A 67-residue minibinder for the archaeal UPF0280 protein GXZ80_01800

One arginine on our target, the archaeal UPF0280 protein GXZ80_01800, meets the starting minibinder in two ways: its charge pairs with acidic side chains, and an isoleucine rests against it. It sits at one side of a site built largely from strands. All structures and binding outcomes here are computed, and none is measured.

The target sequence is: MRRWHFEVGETAVTILGDEEFLPVAKESIYRSRDVIERYIRRDPMFGVTLEPYEPEADAPPLIARMCDAAAMAGVGPMASVAGAIAERAVMDMRDAGAEQAVVDNGGDIAFLLKEEVTVALYAGDGLQGLGFRILPRDGIFGLCTSSATIGPSISFGIADAATVISENVALADACATCLGNLVTDHTDEVMSAAVGRIASLPGVEGALALAGGRIALKGRVPELVRAFADRSKITKVEMPGDLGF

The starting binder is: MLKIVVDDPELYLRLIESLRRIVLEEGVLDDEILSFMRSIYREAKEKGVEDAEEIKEIIDALVEKFS

The predicted pose of the binder on its target:
Amino acid sequence: MRRWHFEVGETAVTILGDEEFLPVAKESIYRSRDVIERYIRRDPMFGVTLEPYEPEADAPPLIARMCDAAAMAGVGPMASVAGAIAERAVMDMRDAGAEQAVVDNGGDIAFLLKEEVTVALYAGDGLQGLGFRILPRDGIFGLCTSSATIGPSISFGIADAATVISENVALADACATCLGNLVTDHTDEVMSAAVGRIASLPGVEGALALAGGRIALKGRVPELVRAFADRSKITKVEMPGDLGF
Amino acid sequence: MLKIVVDDPELYLRLIESLRRIVLEEGVLDDEILSFMRSIYREAKEKGVEDAEEIKEIIDALVEKFS
């Protein structure tokens, strides 16, 4: 079991798995980015819209999955991009024979687990050194986080973290973006309504928002454990023509 | 101080049990964990959550053990 860190475009990627599957994951990520880049050139609206987008019938499966997930969350398809890429990478590792694979694409995480893992939780100036204990289950699932105050993602709210769990990782990502947008202040009413709305969407397992020293939770949320984030290990990969994802 | 906002009454006791396990494994009740646990209790009590008394008993036992 190895942990590998590298940078693709503007995004730090962490891969956990046996060394033999690392090239599979990296190739999957580059292929997925190429599919997305070409579709943006074909229809630039896909790459910029903040609203649900209907793809053409011949769109690649990855594009269709991004659009479907984002539409369920009421956001544009690029809100699901990091989750969709991570999900495809874990699927490709599984298809190559992996039993344990984690791809963390800039805070949007896809899991195939035989053994438990820990995901560090950023709580701003609040409670430090906590994380989630992620238990094994059948199939691939995701834990995706959007932040107005941490990381490179675009958010229209004020949340330090907006986290969504789902067996559909593209959906988890799009919903995390939507949740982040819904947290417009850190009052109990706004935060509770936001997690309640997101957790009620079909396919969403649980939702969590952190803002202004407050944490709002709804649904099935993983167990808290002691953990510390390590953001120091990045392997930079030079790529022509950055697309901001 | 982290304040909890919970829309599911079953989450209060689950969070407290998770924090209790951390304290017992580390052998120390740090001030941030204690403050968070007390915030969970306060919210559970204000909302009339059935488990609020059990939460208070768990917190009090930890304080006594590690005082």
């Amino acid at each position: 079991m190895r942990r590998w860190h590298f940078e693709v475009g503007e995004t730090a990627v962490t891969i956990l798995g046996d060394e033999e599957f690392l090239p599979v994951a990296k190739e999957s990520i580059y292929r997925s980015r190429d599919v997305i880049e070409r579709y943006i050139r074909r229809d630039p609206m896909f790459g910029v819209t903040l609203e649900p987008y209907e793809p053409e019938a011949d769109a690649p499966p990855l594009i269709a999955r991004m659009c479907d997930a984002a539409a369920m969350a009421g956001v544009g398809p690029m809100a699901s991009v990091a989750g969709a890429i991570a999900e495809r990478a874990v699927m490709d590792m599984r298809d190559a024979g992996a039993e344990q694979a984690v791809v963390d694409n800039g805070g949007d995480i896809a899991f195939l687990l035989k053994e438990e893992v820990t995901v560090a939780l950023y709580a701003g100036d609040g409670l430090q050194g906590l994380g989630f204990r992620i238990l094994p289950r059948d199939g691939i699932f995701g834990l995706c986080t959007s932040s107005a105050t941490i990381g490179p993602s675009i958010s229209f709210g004020i949340a330090d973290a907006a986290t969504v769990i789902s067996e559909n990782v593209a959906l988890a990502d799009a919903c995390a973006t939507c949740l982040g947008n819904l947290v417009t202040d850190h009052t109990d009413e706004v935060m509770s309504a936001a997690v309640g709305r997101i957790a009620s969407l079909p396919g969403v397992e649980g939702a969590l928002a952190l803002a202004g020293g407050r944490i709002a939770l709804k649904g099935r949320v993983p167990e808290l454990v002691r953990a510390f984030a390590d953001r120091s290990k990045i392997t930079k990969v030079e790529m022509p023509g950055d697309l901001g994802f | 101080m982290l304040k909890i906002v919970v829309d599911d009454p079953e989450l209060y006791l689950r969070l407290i049990e998770s924090l209790r396990r951390i304290v017992l494994e580390e052998g120390v009740l740090d001030d941030e964990i204690l403050s968070f646990m007390r915030s969970i209790y306060r919210e559970a009590k204000e909302k009339g959550v059935e488990d609020a008394e059990e939460i208070k008993e768990i917190i009090d036992a930890l304080v006594e053990k590690f005082s």

That arginine is R226. The binder's short strand pairs backbone to backbone with target G213, I215 and L217. Its first helix lies over target L217 and E223 through R226, and its second reaches target L127. Each mutant is compared with its parent, the best design so far.

Binder L2, just before the strand, rests against target G213, R214 and I215. Does L2→I leave predicted binding unchanged? Yes, essentially, so the parent stays. Isoleucine trades target R214 for G126 and L127, and binder I4 loses target I215. The gains and losses may simply cancel.

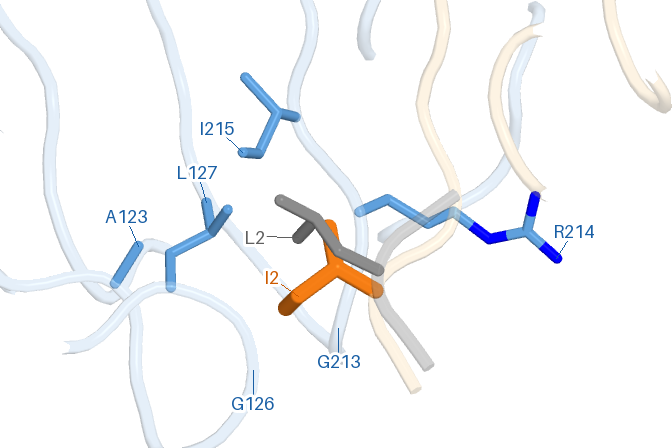
L2→I, with the old side chain in gray, the new in orange, and target residues including G126, L127, R214 and I215 in blue. Here and below, any dashes link polar atoms that lie close in one sampled model; only those that persist from model to model count as bonds in the text.

On the strand, binder V5 fits against target D188, S192, R214 and A216. Would V5→N be expected to bind any differently from the parent? Yes, more weakly. Asparagine keeps the strand pairing and hydrogen-bonds to the D188 backbone, but gives up the other packing, and binder D7 and F36 also lose contacts. A polar bond seems poor compensation for valine's snug fit.

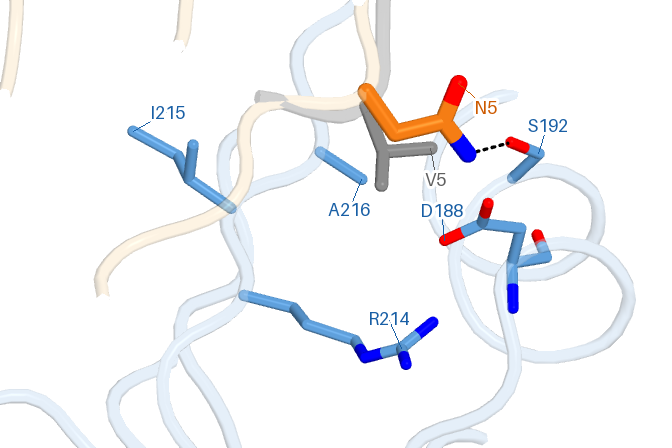
V5→N beside target D188, S192, R214 and A216.

Binder V6, just past the strand, only grazes target L217. If we swap in V6→T, does the modelled binder hold on any differently? Yes, it holds on far better, and this mutant becomes the parent. Threonine hydrogen-bonds to the L217 backbone, although binder D7 loses its bond to target K218 and binder F36 leaves target I215. Threonine is shaped like valine but carries a hydroxyl, which probably secures the end of the paired strand.

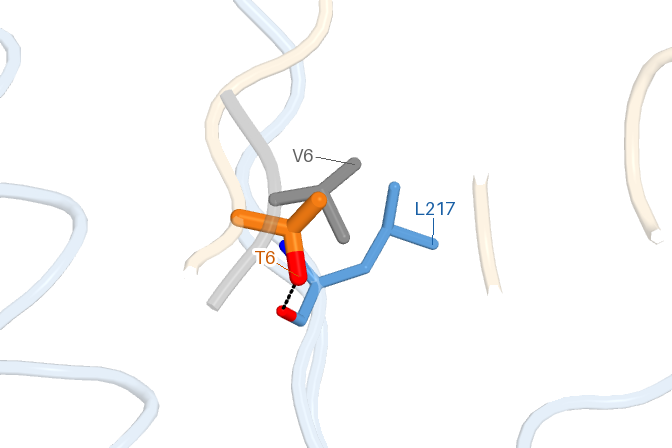
V6→T beside target L217.

Binder K3, on the strand, forms a salt bridge with target D188 and lies against R214, while L19 in the first helix brushes target L224. With K3→D and L19→F, is predicted binding tightened or loosened? Loosened, and greatly. Aspartate keeps the backbone bonds but loses the bridge and packing. Phenylalanine only skims target L130 and L224, and binder S18 loses L224. An acid near D188 is a plausible culprit, but we cannot separate the two mutations.

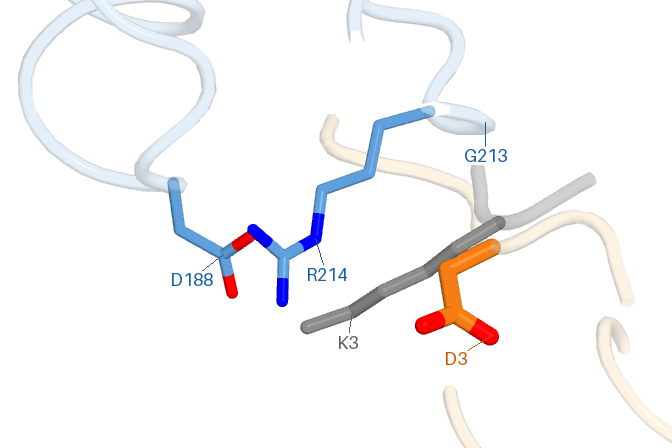
K3→D beside target D188, G213 and R214.

In the first helix, binder R21 pairs with target E223. How would R21→K change the computed interaction? It likely wouldn't, and the parent stays. Lysine sits near the like charge of target R133 but keeps the salt bridge, so either positive side chain seems to serve.

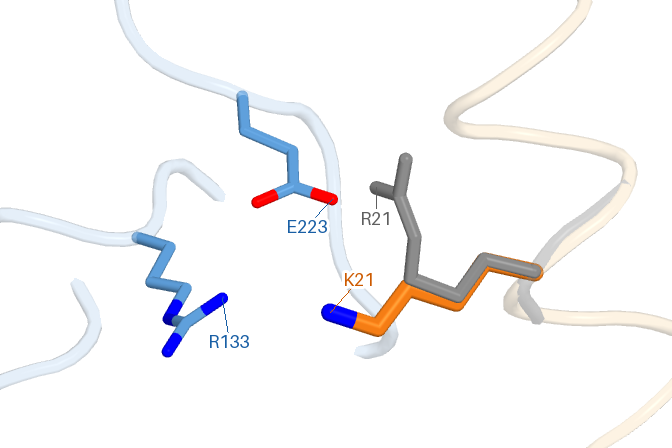
R21→K beside target R133 and E223.

Earlier in that helix, binder L11 leans on target L217. Does L11→F leave predicted binding unchanged? Yes, about the same, so leucine stays. The ring also reaches target K218 and V221, but touching more of the target brings no evident benefit.

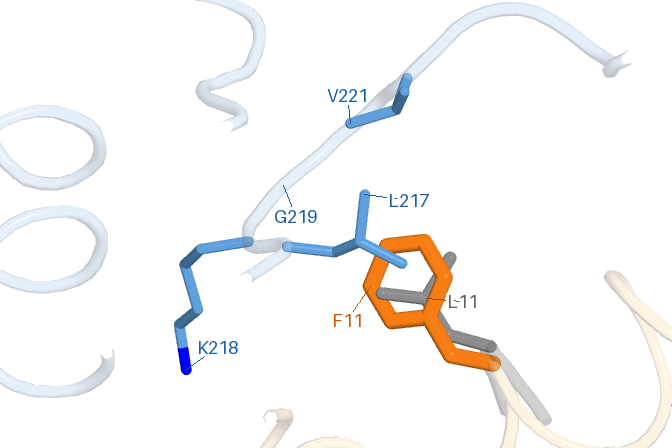
L11→F beside target L217, K218 and V221.

Return to binder V5, set among target D188, S192, R214 and A216. Would V5→A be expected to bind any differently from the parent? Yes, more weakly. Alanine no longer reaches S192, and the salt bridge to D188 passes from binder K3 to K47. As with asparagine, the backbone bonds survive, suggesting that valine's branched, nonpolar bulk matters in itself.

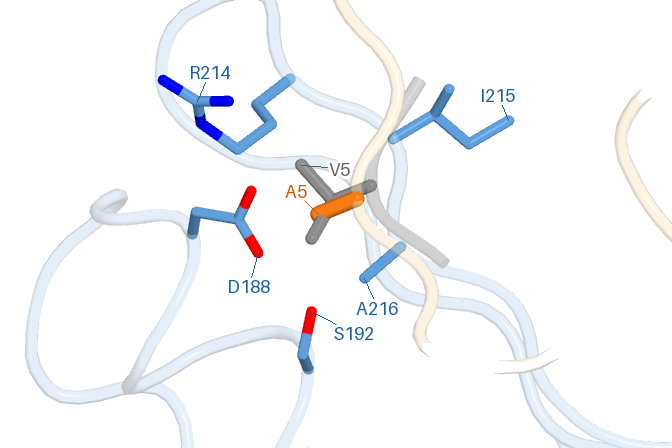
V5→A beside target D188, S192, R214 and A216.

Binder I33, in the second helix, lightly touches target L130 and R226. If we swap in I33→Y, does the modelled binder hold on any differently? Yes, its hold is far weaker. Tyrosine presses against target V225 and R226 and bonds to the R226 backbone, but binder L2 and K3 lose their packing against target R214, and binder S18 shifts from target L224 to E223. The large ring may lever the binder out of position.

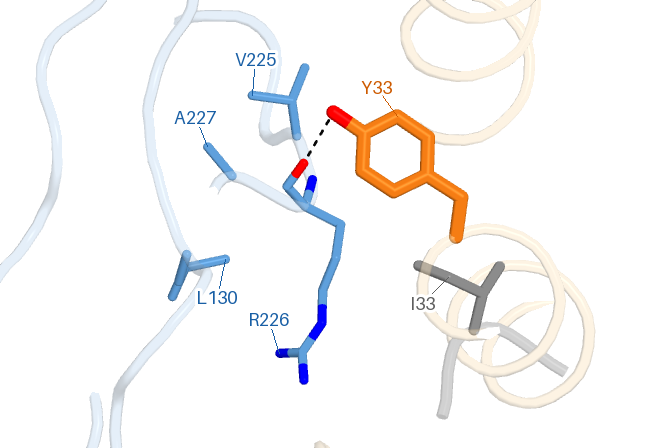
I33→Y beside target L130, V225 and R226.

Binder D30, in the loop between the helices, pairs with target R226, and E32, in the second helix, skims target G126, L127 and Q128. With D30→E and E32→H, is predicted binding tightened or loosened? Tightened, by the look of it, and both mutations join T6 in the new parent. Glutamate keeps the salt bridge, histidine hydrogen-bonds to the Q128 backbone, and binder L2 gains target G126. The longer acid, the new bond or both could be responsible.

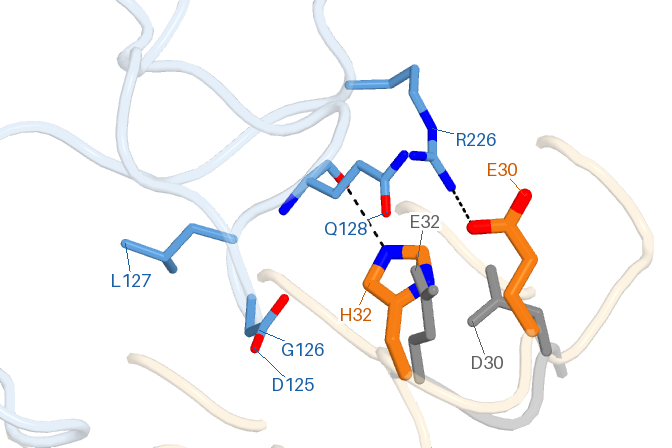
D30→E and E32→H with target G126, L127, Q128 and R226.

Further along the second helix, binder F36 rests on target L127. How would F36→H change the computed interaction? It would weaken it sharply. Histidine leaves L127 for target G126 and bonds to its backbone, while binder L2 loses target G126, G213 and R214. Giving up a nonpolar contact with leucine probably costs more than the bond returns.

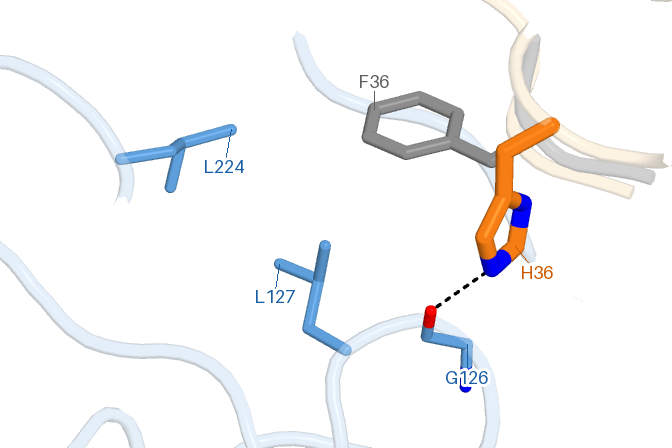
F36→H beside target G126, L127 and L224.

Stay with binder F36 and its partner, target L127. Does F36→N leave predicted binding unchanged? No, binding goes down. Asparagine finds no lasting contact, and binder L2, K3 and V5 each lose some packing, though D8 and L11 gain contacts around target K218. Both polar replacements suggest that L127 needs a hydrophobic partner.

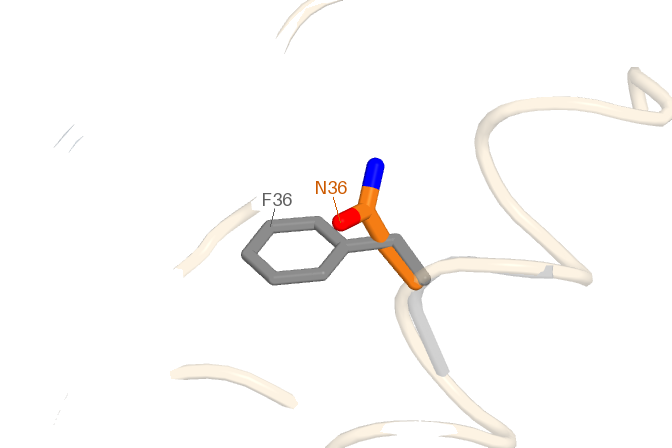
F36→N, with the old binder laid onto the new pose and no target residue near enough to draw.

Binder V5 still touches target D188, S192, R214 and A216, and D7, in the following loop, now forms a salt bridge with target K218. Would V5→T with D7→E be expected to bind any differently from the parent? Yes, more weakly. Threonine loses R214, glutamate makes only glancing contacts, and binder D8 takes over the K218 bridge. Binder K3 also loses its bridge and H32 its hydrogen bond. Added polarity at position 5 may be the cost, though this pair alone cannot tell us.

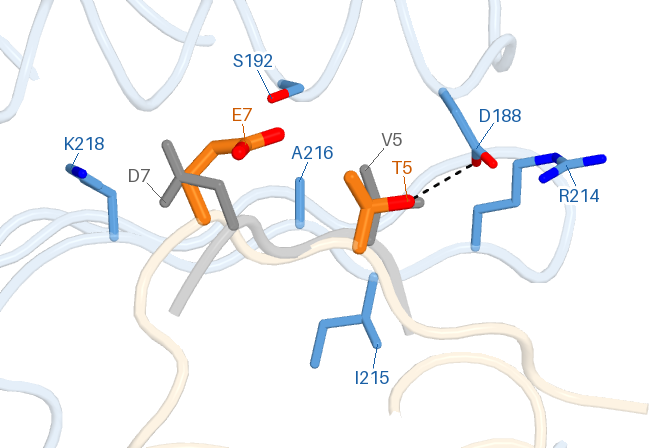
V5→T and D7→E with target D188, S192, R214, A216 and K218.

Take binder D7 again, paired with target K218, along with E17, a first-helix residue with no stable target contact. If we swap in D7→E and E17→R, does the modelled binder hold on any differently? Not really, and neither is kept. E7 hydrogen-bonds to target S192, binder D8 again picks up K218, and R17 stays out of contact. Glutamate thus seems tolerable here, which points toward V5→T as the trouble in the previous mutant.

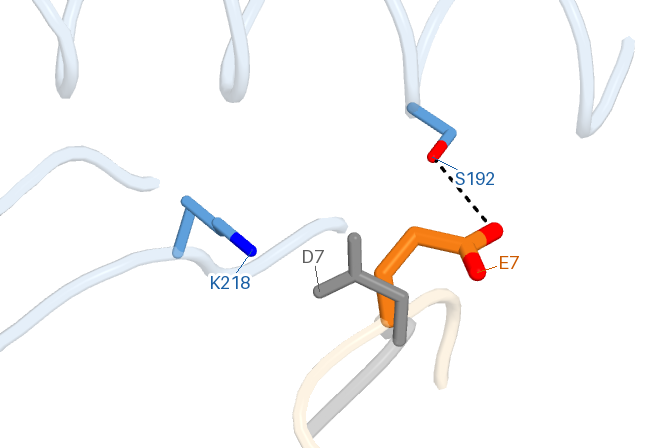
D7→E beside target S192 and K218.

Back on the strand, binder K3 bridges to target D188 and lies along R214. With K3→W, is predicted binding tightened or loosened? Loosened, it appears. Tryptophan retains the backbone bonds and the R214 packing but cannot form the salt bridge. Aspartate loses that bridge too, so the charge pair probably matters.

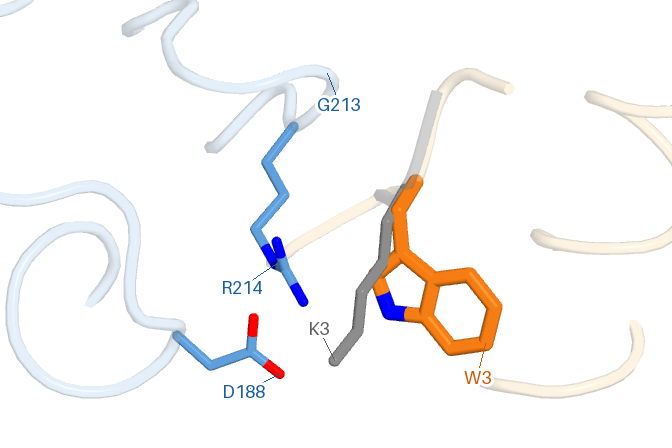
K3→W beside target D188, G213 and R214.

Binder R14, in the first helix, bonds to the target V221 backbone in the starting design but has no persistent contact in this parent. How would R14→M change the computed interaction? It likely wouldn't, and arginine stays. Methionine makes no lasting contact either, which may explain the indifference, even though binder T6 and D8 gain contacts.

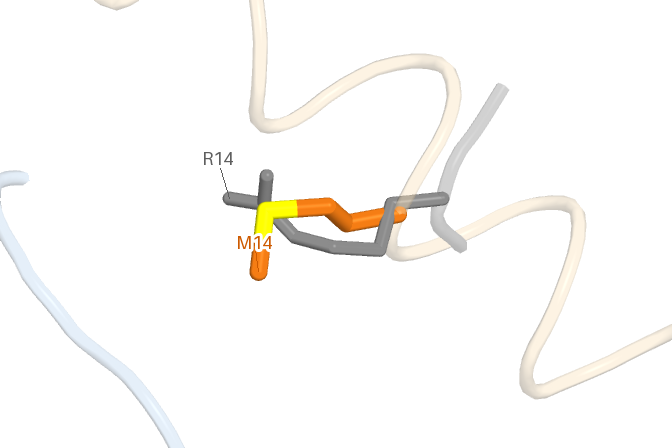
R14→M, with no target residue near enough to draw.

Binder I4, on the strand, sits against target I215 and L217, while F36 covers target L127. Do I4→W and F36→T leave predicted binding unchanged? No, binding goes down. Tryptophan adds target L127 and L224, but threonine loses touch with the target, binder V5 loses some packing and D7 its salt bridge. Crowding at position 4 and the missing ring at 36 are both possible causes.

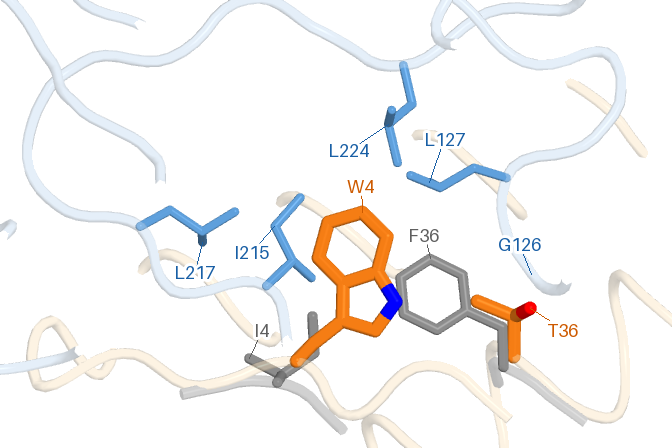
I4→W and F36→T with target L127, I215, L217 and L224.

In the first helix, binder I22 nestles against target V225 and R226. Would I22→Y be expected to bind any differently from the parent? Yes, far more weakly. Tyrosine keeps both contacts and adds target L130, but binder E30 loses its bridge to R226, and binder L15 moves from target L224 to L217. As at position 33, a bulky ring near this arginine seems to disturb the wider fit.

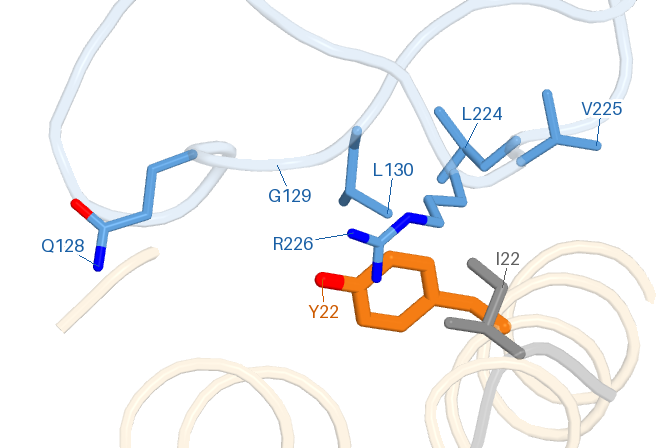
I22→Y beside target L130, L224, V225 and R226.

The best design overall carries V6→T, D30→E and E32→H. It is predicted to bind far better than the start, with a confidently modelled interface.

Its sequence is: MLKIVTDDPELYLRLIESLRRIVLEEGVLEDHILSFMRSIYREAKEKGVEDAEEIKEIIDALVEKFS

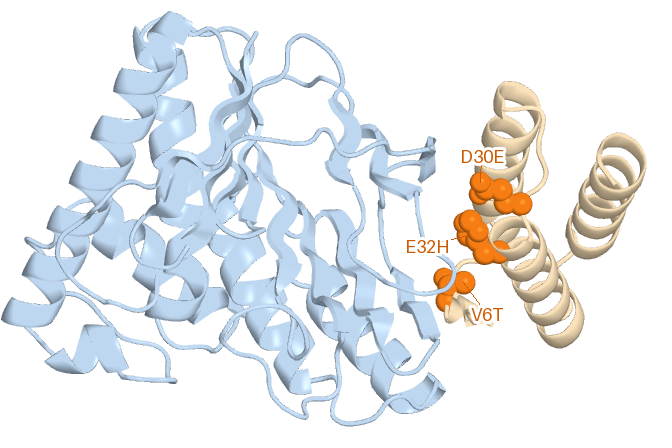
The final complex, with the target in pale blue, the binder in pale orange and the side chains changed from the start as orange spheres.

What, then, does this target want? The predictions favor a binder strand paired with target G213 through L217, with lysine at position 3 for target D188, isoleucine at 4, valine at 5 and, above all, threonine at 6 to bond with the L217 backbone. They favor phenylalanine at 36 against target L127. Around target R226 they favor compact hydrophobic residues at 22 and 33, with acids retained at 26 and 30, and glutamate at 30 helps as a pair with histidine at 32.

Binder positions 2, 7, 11, 14, 17 and 21 appear to allow some change. The predictions argue against tyrosine at 22 or 33, polar replacements at 5 or 36, a smaller residue at 5, and losing the positive charge at 3, even when the replacement makes new contacts of its own.